The binder covered a mixed surface of strands, helices and loops, where aliphatic and aromatic side chains lay among scattered charges. This surface belonged to a pyridoxamine 5'-phosphate oxidase N-terminal domain-containing protein from a Candidatus Bathyarchaeota archaeon.

Target sequence: MSGSKEDAVREVMAHFQRQNIIQMATVEGDQPRVRPVTLIHLDDELYVITGARGGAETGKVRQIKENPKVEFYMAIQGEGGQGFVRGETVASIVDDPEFKERLYGEIDWASNYFDGPEDPSYVLLFMEPKAFHYRKPGEYDIVQVEVS

The starting design, a 71-residue minibinder, met it with its second and third helices.

Starting sequence: MTVEEYVQAIEQALELFQKLIPKGKDKEYYGKMYRKPKAVHRRAKAAGDKAHLEQLLAFLMDTILDIIEEQ

Computed backbone of the complex, before any changes:
Amino acid sequence: MSGSKEDAVREVMAHFQRQNIIQMATVEGDQPRVRPVTLIHLDDELYVITGARGGAETGKVRQIKENPKVEFYMAIQGEGGQGFVRGETVASIVDDPEFKERLYGEIDWASNYFDGPEDPSYVLLFMEPKAFHYRKPGEYDIVQVEVS
Amino acid sequence: MTVEEYVQAIEQALELFQKLIPKGKDKEYYGKMYRKPKAVHRRAKAAGDKAHLEQLLAFLMDTILDIIEEQ
């Protein structure tokens, strides 16, 4: 049980490159909202770097604070063809300045948009996966993979 | 998408963004968010850097949708 579950999670996680384009869905009351973002895979954890208006919250940040259930879709390609990962997550805003500074330094493109790790426009999200729907490239079946 | 297709999509996104920049208190922030990505575009385009063009398009569309959502 645990070995098989851990193997499935490991297989899905292996498809995440250091940066990945995803379509990220949040909820505003009863209204879904979707936008493209870059998902970061670092130290077997998933993050998003996004912007805010000089410290003011954007809609996505308010939405996550009110309802942290965030889903994403990621198309994947492999030698066997096309597949995908659909991730069910609980998302949170990372407020720890030391951790934000570390993430900022690890990601080579962050400085293209922000004036440093203390820029009030710099928002870091942690995306904690709870489950995946996964089609391995080249396979027919779609499987659900529980993470926690 | 090819490098050329990303370049064209980004140029359209930048044009749209410029038209959407709100007046008043948010102008300075969105002005920065226009100029920095524009500089990134020039560098990534010149280098044919598909990965950075792809990341840039996502960042631009995320920002544009923030503006639309607030209006």

Nothing here was measured; every structure and every effect on binding was a computed prediction. Each mutant was made from, and compared with, the baseline, meaning the best design so far. Only an improvement replaced that baseline.

For predicted binding to the target, p.Val40Thr with p.Ala58Val was beneficial. On binder helix 3, Ala58 had touched only target Pro36, whereas the branched valine also reached Ile21 and Val37, plausibly filling this nonpolar patch better. On helix 2, Thr40 kept valine's contact with target Asn112 and added a hydrogen bond. Either change could have supplied the gain, and both entered the baseline.

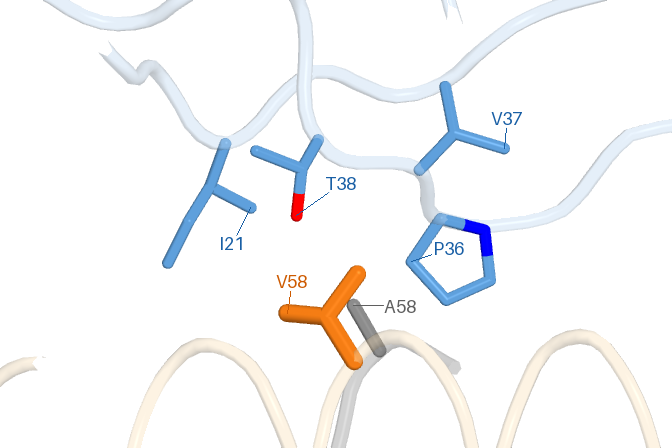
The p.Ala58Val site beside target Ile21, Pro36 and Val37, with the old side chain gray, the new one orange and target residues blue. Only one of the repeated predictions is pictured each time, with dashes for its possible hydrogen bonds; the text goes by what most predictions agree on, which may be fewer bonds.

Relative to the baseline, p.Thr40Ser with p.Phe59Val made a poorer predicted binder. Serine preserved the hydrogen bond to target Asn112. The binder's Phe59 ring, on helix 3, had spanned target Thr50, Tyr113 and Phe114, but valine reached only Tyr113, making the missing ring the likelier cause.

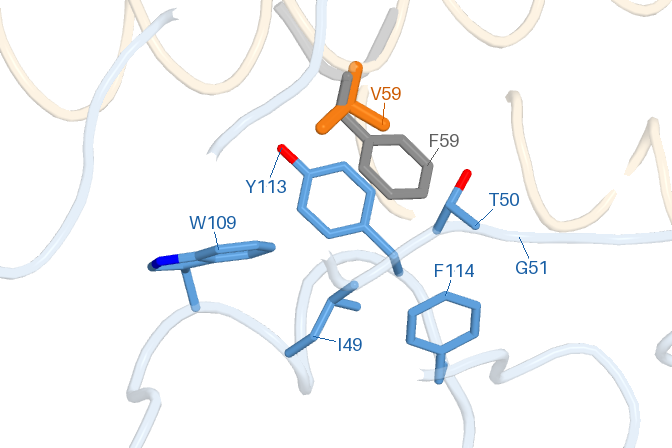
The p.Phe59Val site among target Thr50, Trp109, Tyr113 and Phe114.

Carrying p.Leu56Trp and p.Asp62Arg, the mutant was expected to bind far more weakly than the baseline. Binder Leu56 had rested against target Tyr113, while binder Asp62 had hydrogen-bonded to target Thr50 and paired with Lys60. The mutant could not be placed reliably, so its contacts were unknown. Crowding by tryptophan was one possible cause, and repulsion of arginine by target Lys60 and Arg35 another.

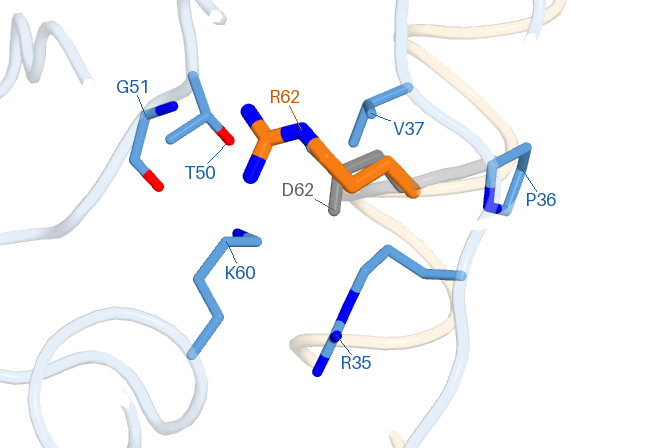
The p.Asp62Arg mutation laid onto the baseline pose, near target Arg35, Thr50 and Lys60.

For modelled binding, p.Lys32Gln with p.Glu54Gln was very harmful. Lys32, on binder helix 2, had formed salt bridges with target Asp115 and Asp119 and a hydrogen bond with Ser121; neutral glutamine found no lasting partner. Binder position 54 still touched target Ile21, so the lost positive charge offered the clearer explanation.

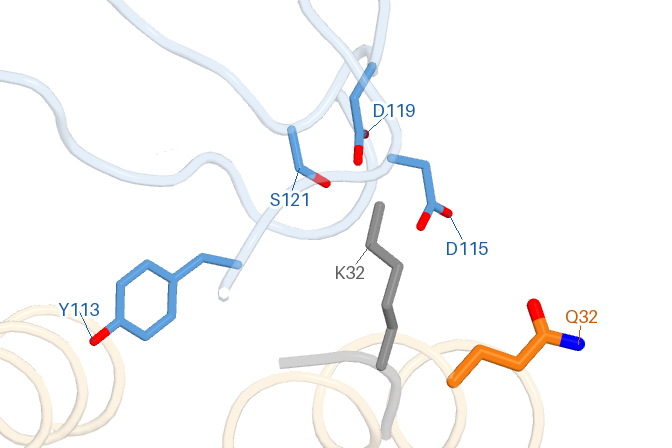
The p.Lys32Gln site with target Asp115, Asp119 and Ser121.

Compared with the baseline, p.Glu54Asp with p.Met61Ala gave a poorer binder in the prediction. Both shortened side chains on binder helix 3, yet Asp54 stayed against target Ile21, and Ala61 settled against target Pro36, which methionine had only grazed. Elsewhere, binder Met33 and Pro37 left target Tyr113. The contacts at the mutated sites did not explain the decline.

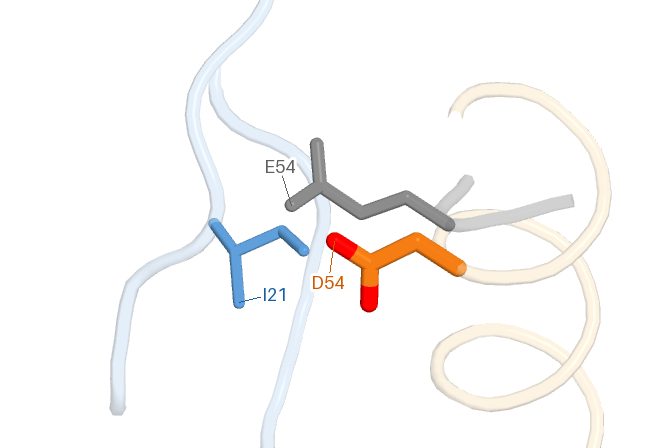
The p.Glu54Asp site beside target Ile21.

With p.Phe59Tyr and p.Asp66Glu, the mutant was predicted to be a weaker binder than the baseline. Binder Glu66 kept the salt bridge to target Lys60 and added hydrogen bonds to the backbone of Gly59 and Lys60. Binder Tyr59, however, held target Tyr113 while losing Thr50 and Phe114, suggesting that the site accommodated an added hydroxyl poorly.

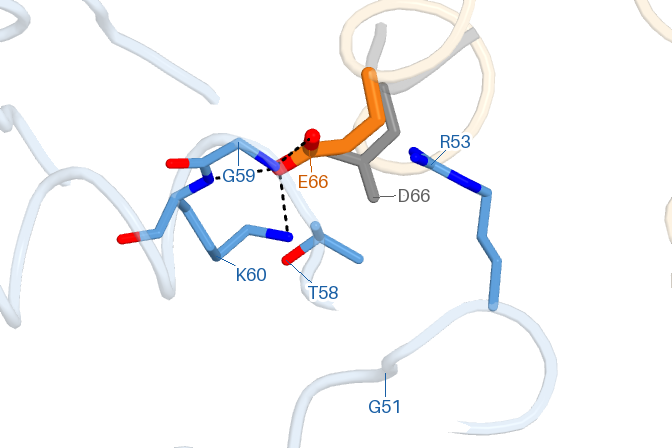
The p.Asp66Glu site with target Thr58, Gly59 and Lys60.

For computed binding, p.Lys32Glu with p.Val58Asn was severely harmful. Binder Glu32 gave up lysine's salt bridges and placed a negative charge near target Asp115, probably repelling it. Binder Asn58 retained valine's neighbors and hydrogen-bonded to target Thr38 and the Val37 backbone, though such bonds may not repay the cost of stripping water from an amide.

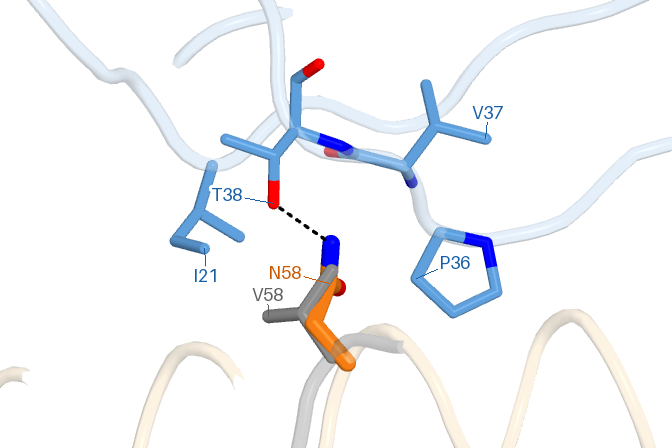
The p.Val58Asn site among target Ile21, Pro36, Val37 and Thr38.

Relative to the baseline, p.Phe59His with p.Asp62Ala made a far poorer predicted binder. Binder His59 traded target Thr50 and Phe114 for Trp109 and a hydrogen bond to Thr38. Binder Ala62 merely brushed target Pro36, with no polar group to engage Thr50 or Lys60. Both positions thus let go of Thr50, and their costs could not be separated.

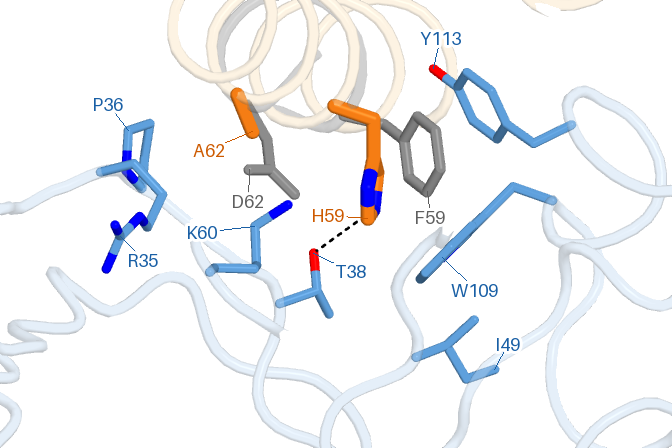
The p.Phe59His and p.Asp62Ala sites with target Pro36, Thr38, Lys60, Trp109 and Tyr113.

Carrying p.Thr40Glu and p.Glu70Pro, the mutant was expected to bind more weakly than the baseline. Binder Glu40 still touched target Asn112 but lacked threonine's hydrogen bond. Near the binder's C terminus, Pro70 leaned on target Arg33, and glutamate's salt bridge to target Arg53 disappeared. Proline, which has no backbone amide hydrogen, may also have disturbed the helix end.

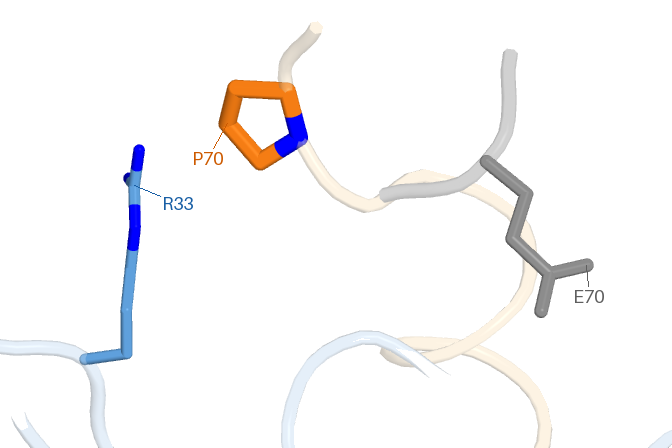
The p.Glu70Pro site near target Arg33, with the old binder laid onto the new pose.

In the prediction, p.Tyr30Val with p.Glu70Ser harmed binding. Binder Tyr30 had only skimmed target Arg53, and valine made no steady contact. Binder Ser70, short and uncharged, could not replace the salt bridge to that arginine. This loss plausibly contributed, although binder Tyr29 also lost its hydrogen bond to the target's Ala52 backbone.

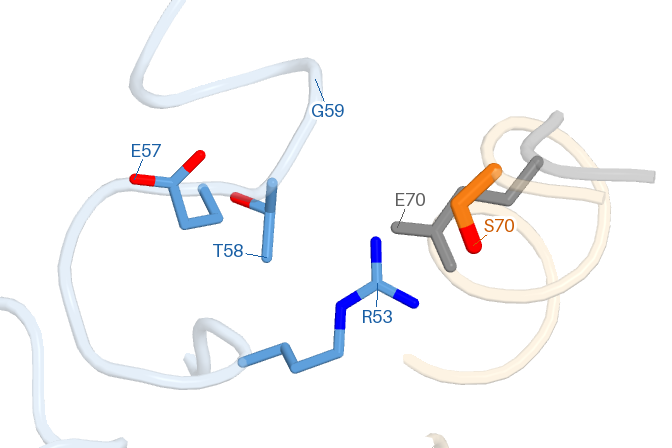
The p.Glu70Ser site with target Arg53, Thr58 and Gly59.

Against the baseline, p.Asp26Ser with p.Asp62Glu produced a poorer modelled binder. On binder helix 2, Ser26 surrendered aspartate's salt bridge to target Arg53. Binder Glu62 kept the bonds to target Thr50 and Lys60, but its longer side chain lay against Val37 instead of Arg35. Binder Tyr29 also withdrew from target Ala52 and Ser121, suggesting a looser hold on these loops.

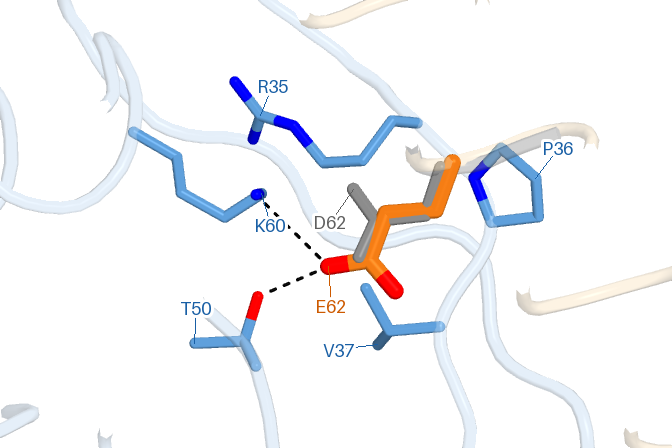
The p.Asp62Glu site among target Arg35, Val37, Thr50 and Lys60.

With p.Val58Ser and p.Glu69Asp, the mutant was computed to be a weaker binder than the baseline. Small, polar Ser58 on the binder scarcely reached target Ile21 and Pro36 and lost Val37. Shortening binder Glu69 removed a close approach to the like charge of target Glu28, but also a salt bridge to Arg33 and a hydrogen bond to Gln63. Both sites seemed to need more reach.

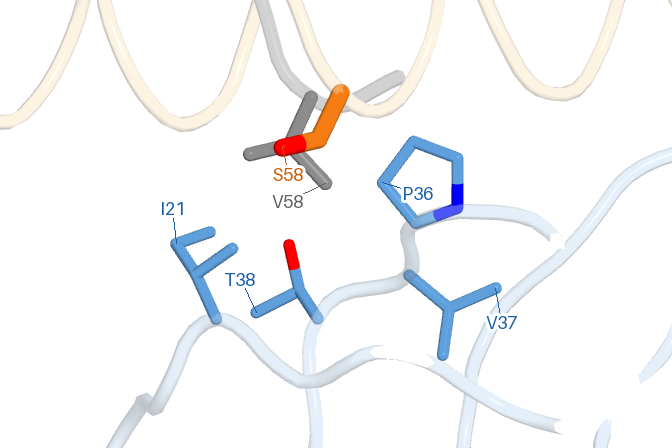
The p.Val58Ser site beside target Ile21, Pro36 and Val37.

For predicted binding, p.Lys36Arg with p.Asp66Phe was very harmful. Binder Arg36 preserved most of lysine's contacts, including the salt bridge to target Asp115, though it lost Phe114. Binder Phe66 lay against target Arg53 and Thr58 but could not pair with Lys60. Replacing an acid with a nonpolar ring in this basic region was the likelier cause.

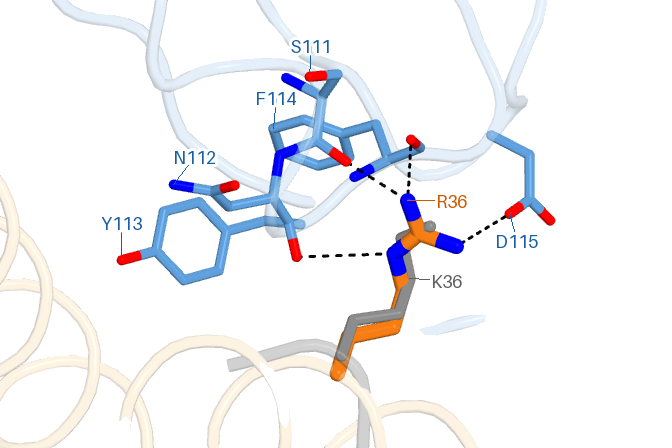
The p.Lys36Arg site with target Asn112, Tyr113, Phe114 and Asp115.

Relative to the baseline, p.Thr40Gln with p.Asp62Gln made a roughly equivalent predicted binder, and neither mutation was kept. Binder Gln40 touched target Asn112 without threonine's hydrogen bond, while binder His52 gained one to that residue. Binder Gln62 lost the salt bridge to target Lys60 but still bonded to Thr50, suggesting that charge at position 62 was dispensable in this pairing.

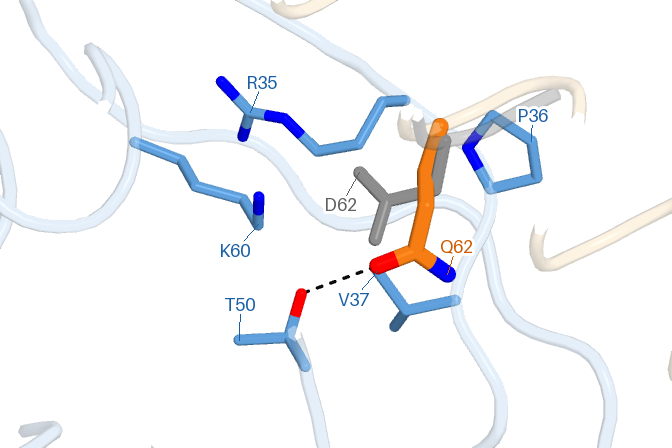
The p.Asp62Gln site with target Arg35, Thr50 and Lys60.

Carrying p.Phe59Met and p.Glu70Thr, the mutant was expected to be a far weaker binder than the baseline. Binder Met59 still reached target Thr50, Tyr113 and Phe114, although a flexible chain may fit among aromatics less well than a flat ring. Binder Thr70 lost the salt bridge to target Arg53 and found no substitute. Either change could have mattered.

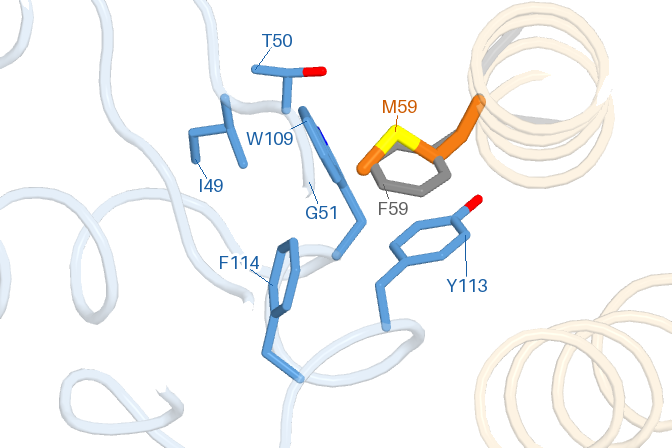
The p.Phe59Met site among target Thr50, Tyr113 and Phe114.

For modelled binding, p.Glu54Leu with p.Glu70Asn was strongly detrimental. Binder Leu54 touched target Ile21 as glutamate had, gaining no partner from its nonpolar character. Binder Asn70 only grazed target Arg53, Thr58 and Gly59. The missing salt bridge again offered a reason, though it did not by itself account for so large a drop.

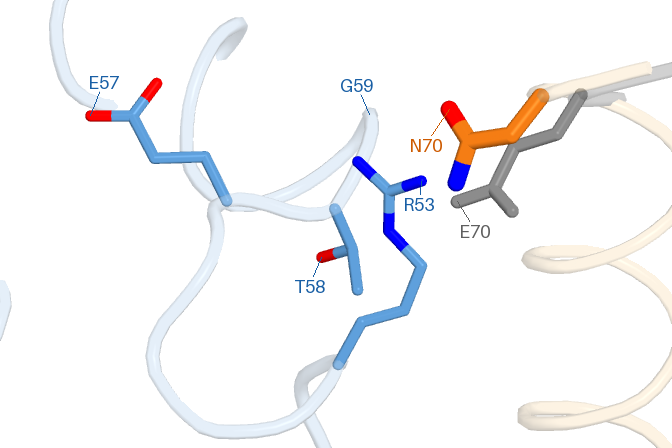
The p.Glu70Asn site near target Arg53, Thr58 and Gly59.

Compared with the baseline, p.Gln55Phe with p.Phe59Ser gave a far poorer predicted binder. Binder Phe55 stayed against target Thr38 and Trp109 but lost Tyr113, to which glutamine had hydrogen-bonded. Binder Ser59 kept only target Tyr113. A ring one helical turn earlier apparently could not stand in for the one that had reached target Thr50 and Phe114.

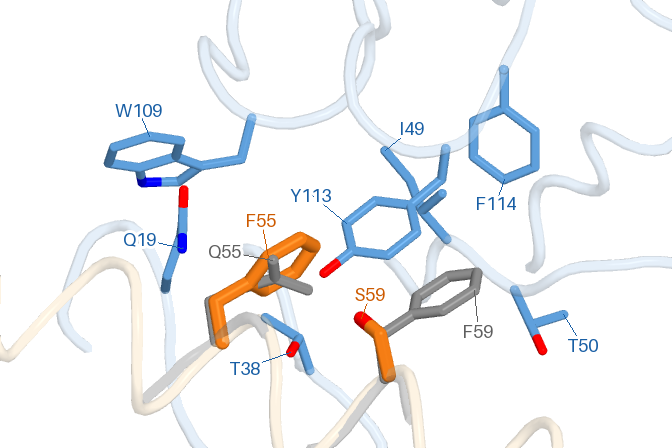
The p.Gln55Phe and p.Phe59Ser sites with target Thr38, Thr50, Trp109, Tyr113 and Phe114.

Carrying p.Pro37Met and p.His41Phe, the mutant was predicted to be a stronger binder than the baseline, and both mutations were kept. Binder Met37 touched target Tyr113 as proline had, and position 41 made no steady target contact before or after. Binder Arg43 gained a hydrogen bond to target Asn112, while binder Lys32 lost target Asp119 and Ser121. These contacts did not explain the gain; removing proline may have steadied helix 2, or phenylalanine may have improved the binder's own packing.

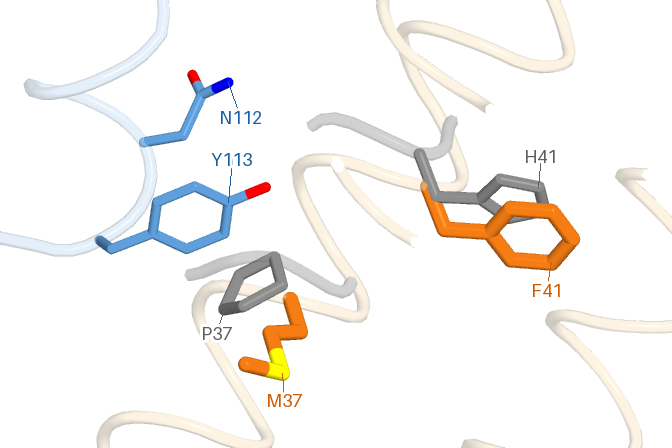
The p.Pro37Met and p.His41Phe sites with target Asn112 and Tyr113.

The best design overall combined p.Pro37Met, p.Val40Thr, p.His41Phe and p.Ala58Val, and was predicted to bind far better than the starting design.

Final sequence: MTVEEYVQAIEQALELFQKLIPKGKDKEYYGKMYRKMKATFRRAKAAGDKAHLEQLLVFLMDTILDIIEEQ

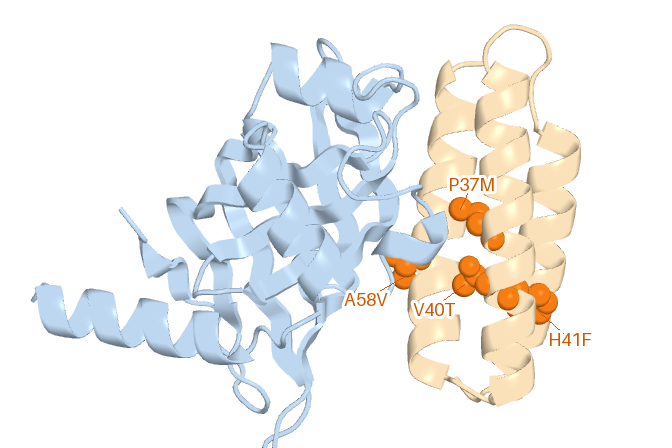
The whole final complex, with the target pale blue, the binder pale orange and side chains that differ from the start as orange spheres.

The predictions favored a nonpolar center on the binder: phenylalanine at 59 against target Thr50, Trp109, Tyr113 and Phe114, and valine at 58 over target Ile21, Pro36 and Val37. Binder Met33, Met37 and Leu56 also gathered around target Tyr113, to which binder Gln55 hydrogen-bonded. Met37 with Phe41, like Thr40 with Val58, was supported only as a pair.

Around that center, they favored complementary charges: binder lysines at 32 and 36 facing target Asp115, and binder acids at 26, 66, 69 and 70 facing the target's Arg53, Lys60, Arg33 and Arg62, respectively, in the final model. Binder position 62 appeared to need a hydrogen-bonding partner for target Thr50, such as aspartate or glutamine. Since mutations always came in pairs, these preferences remained inferences. The changes to avoid, by these predictions, were replacing binder Phe59, making position 58 small or polar, removing the charge at 26, 32, 66 or 70, and putting alanine or arginine at 62.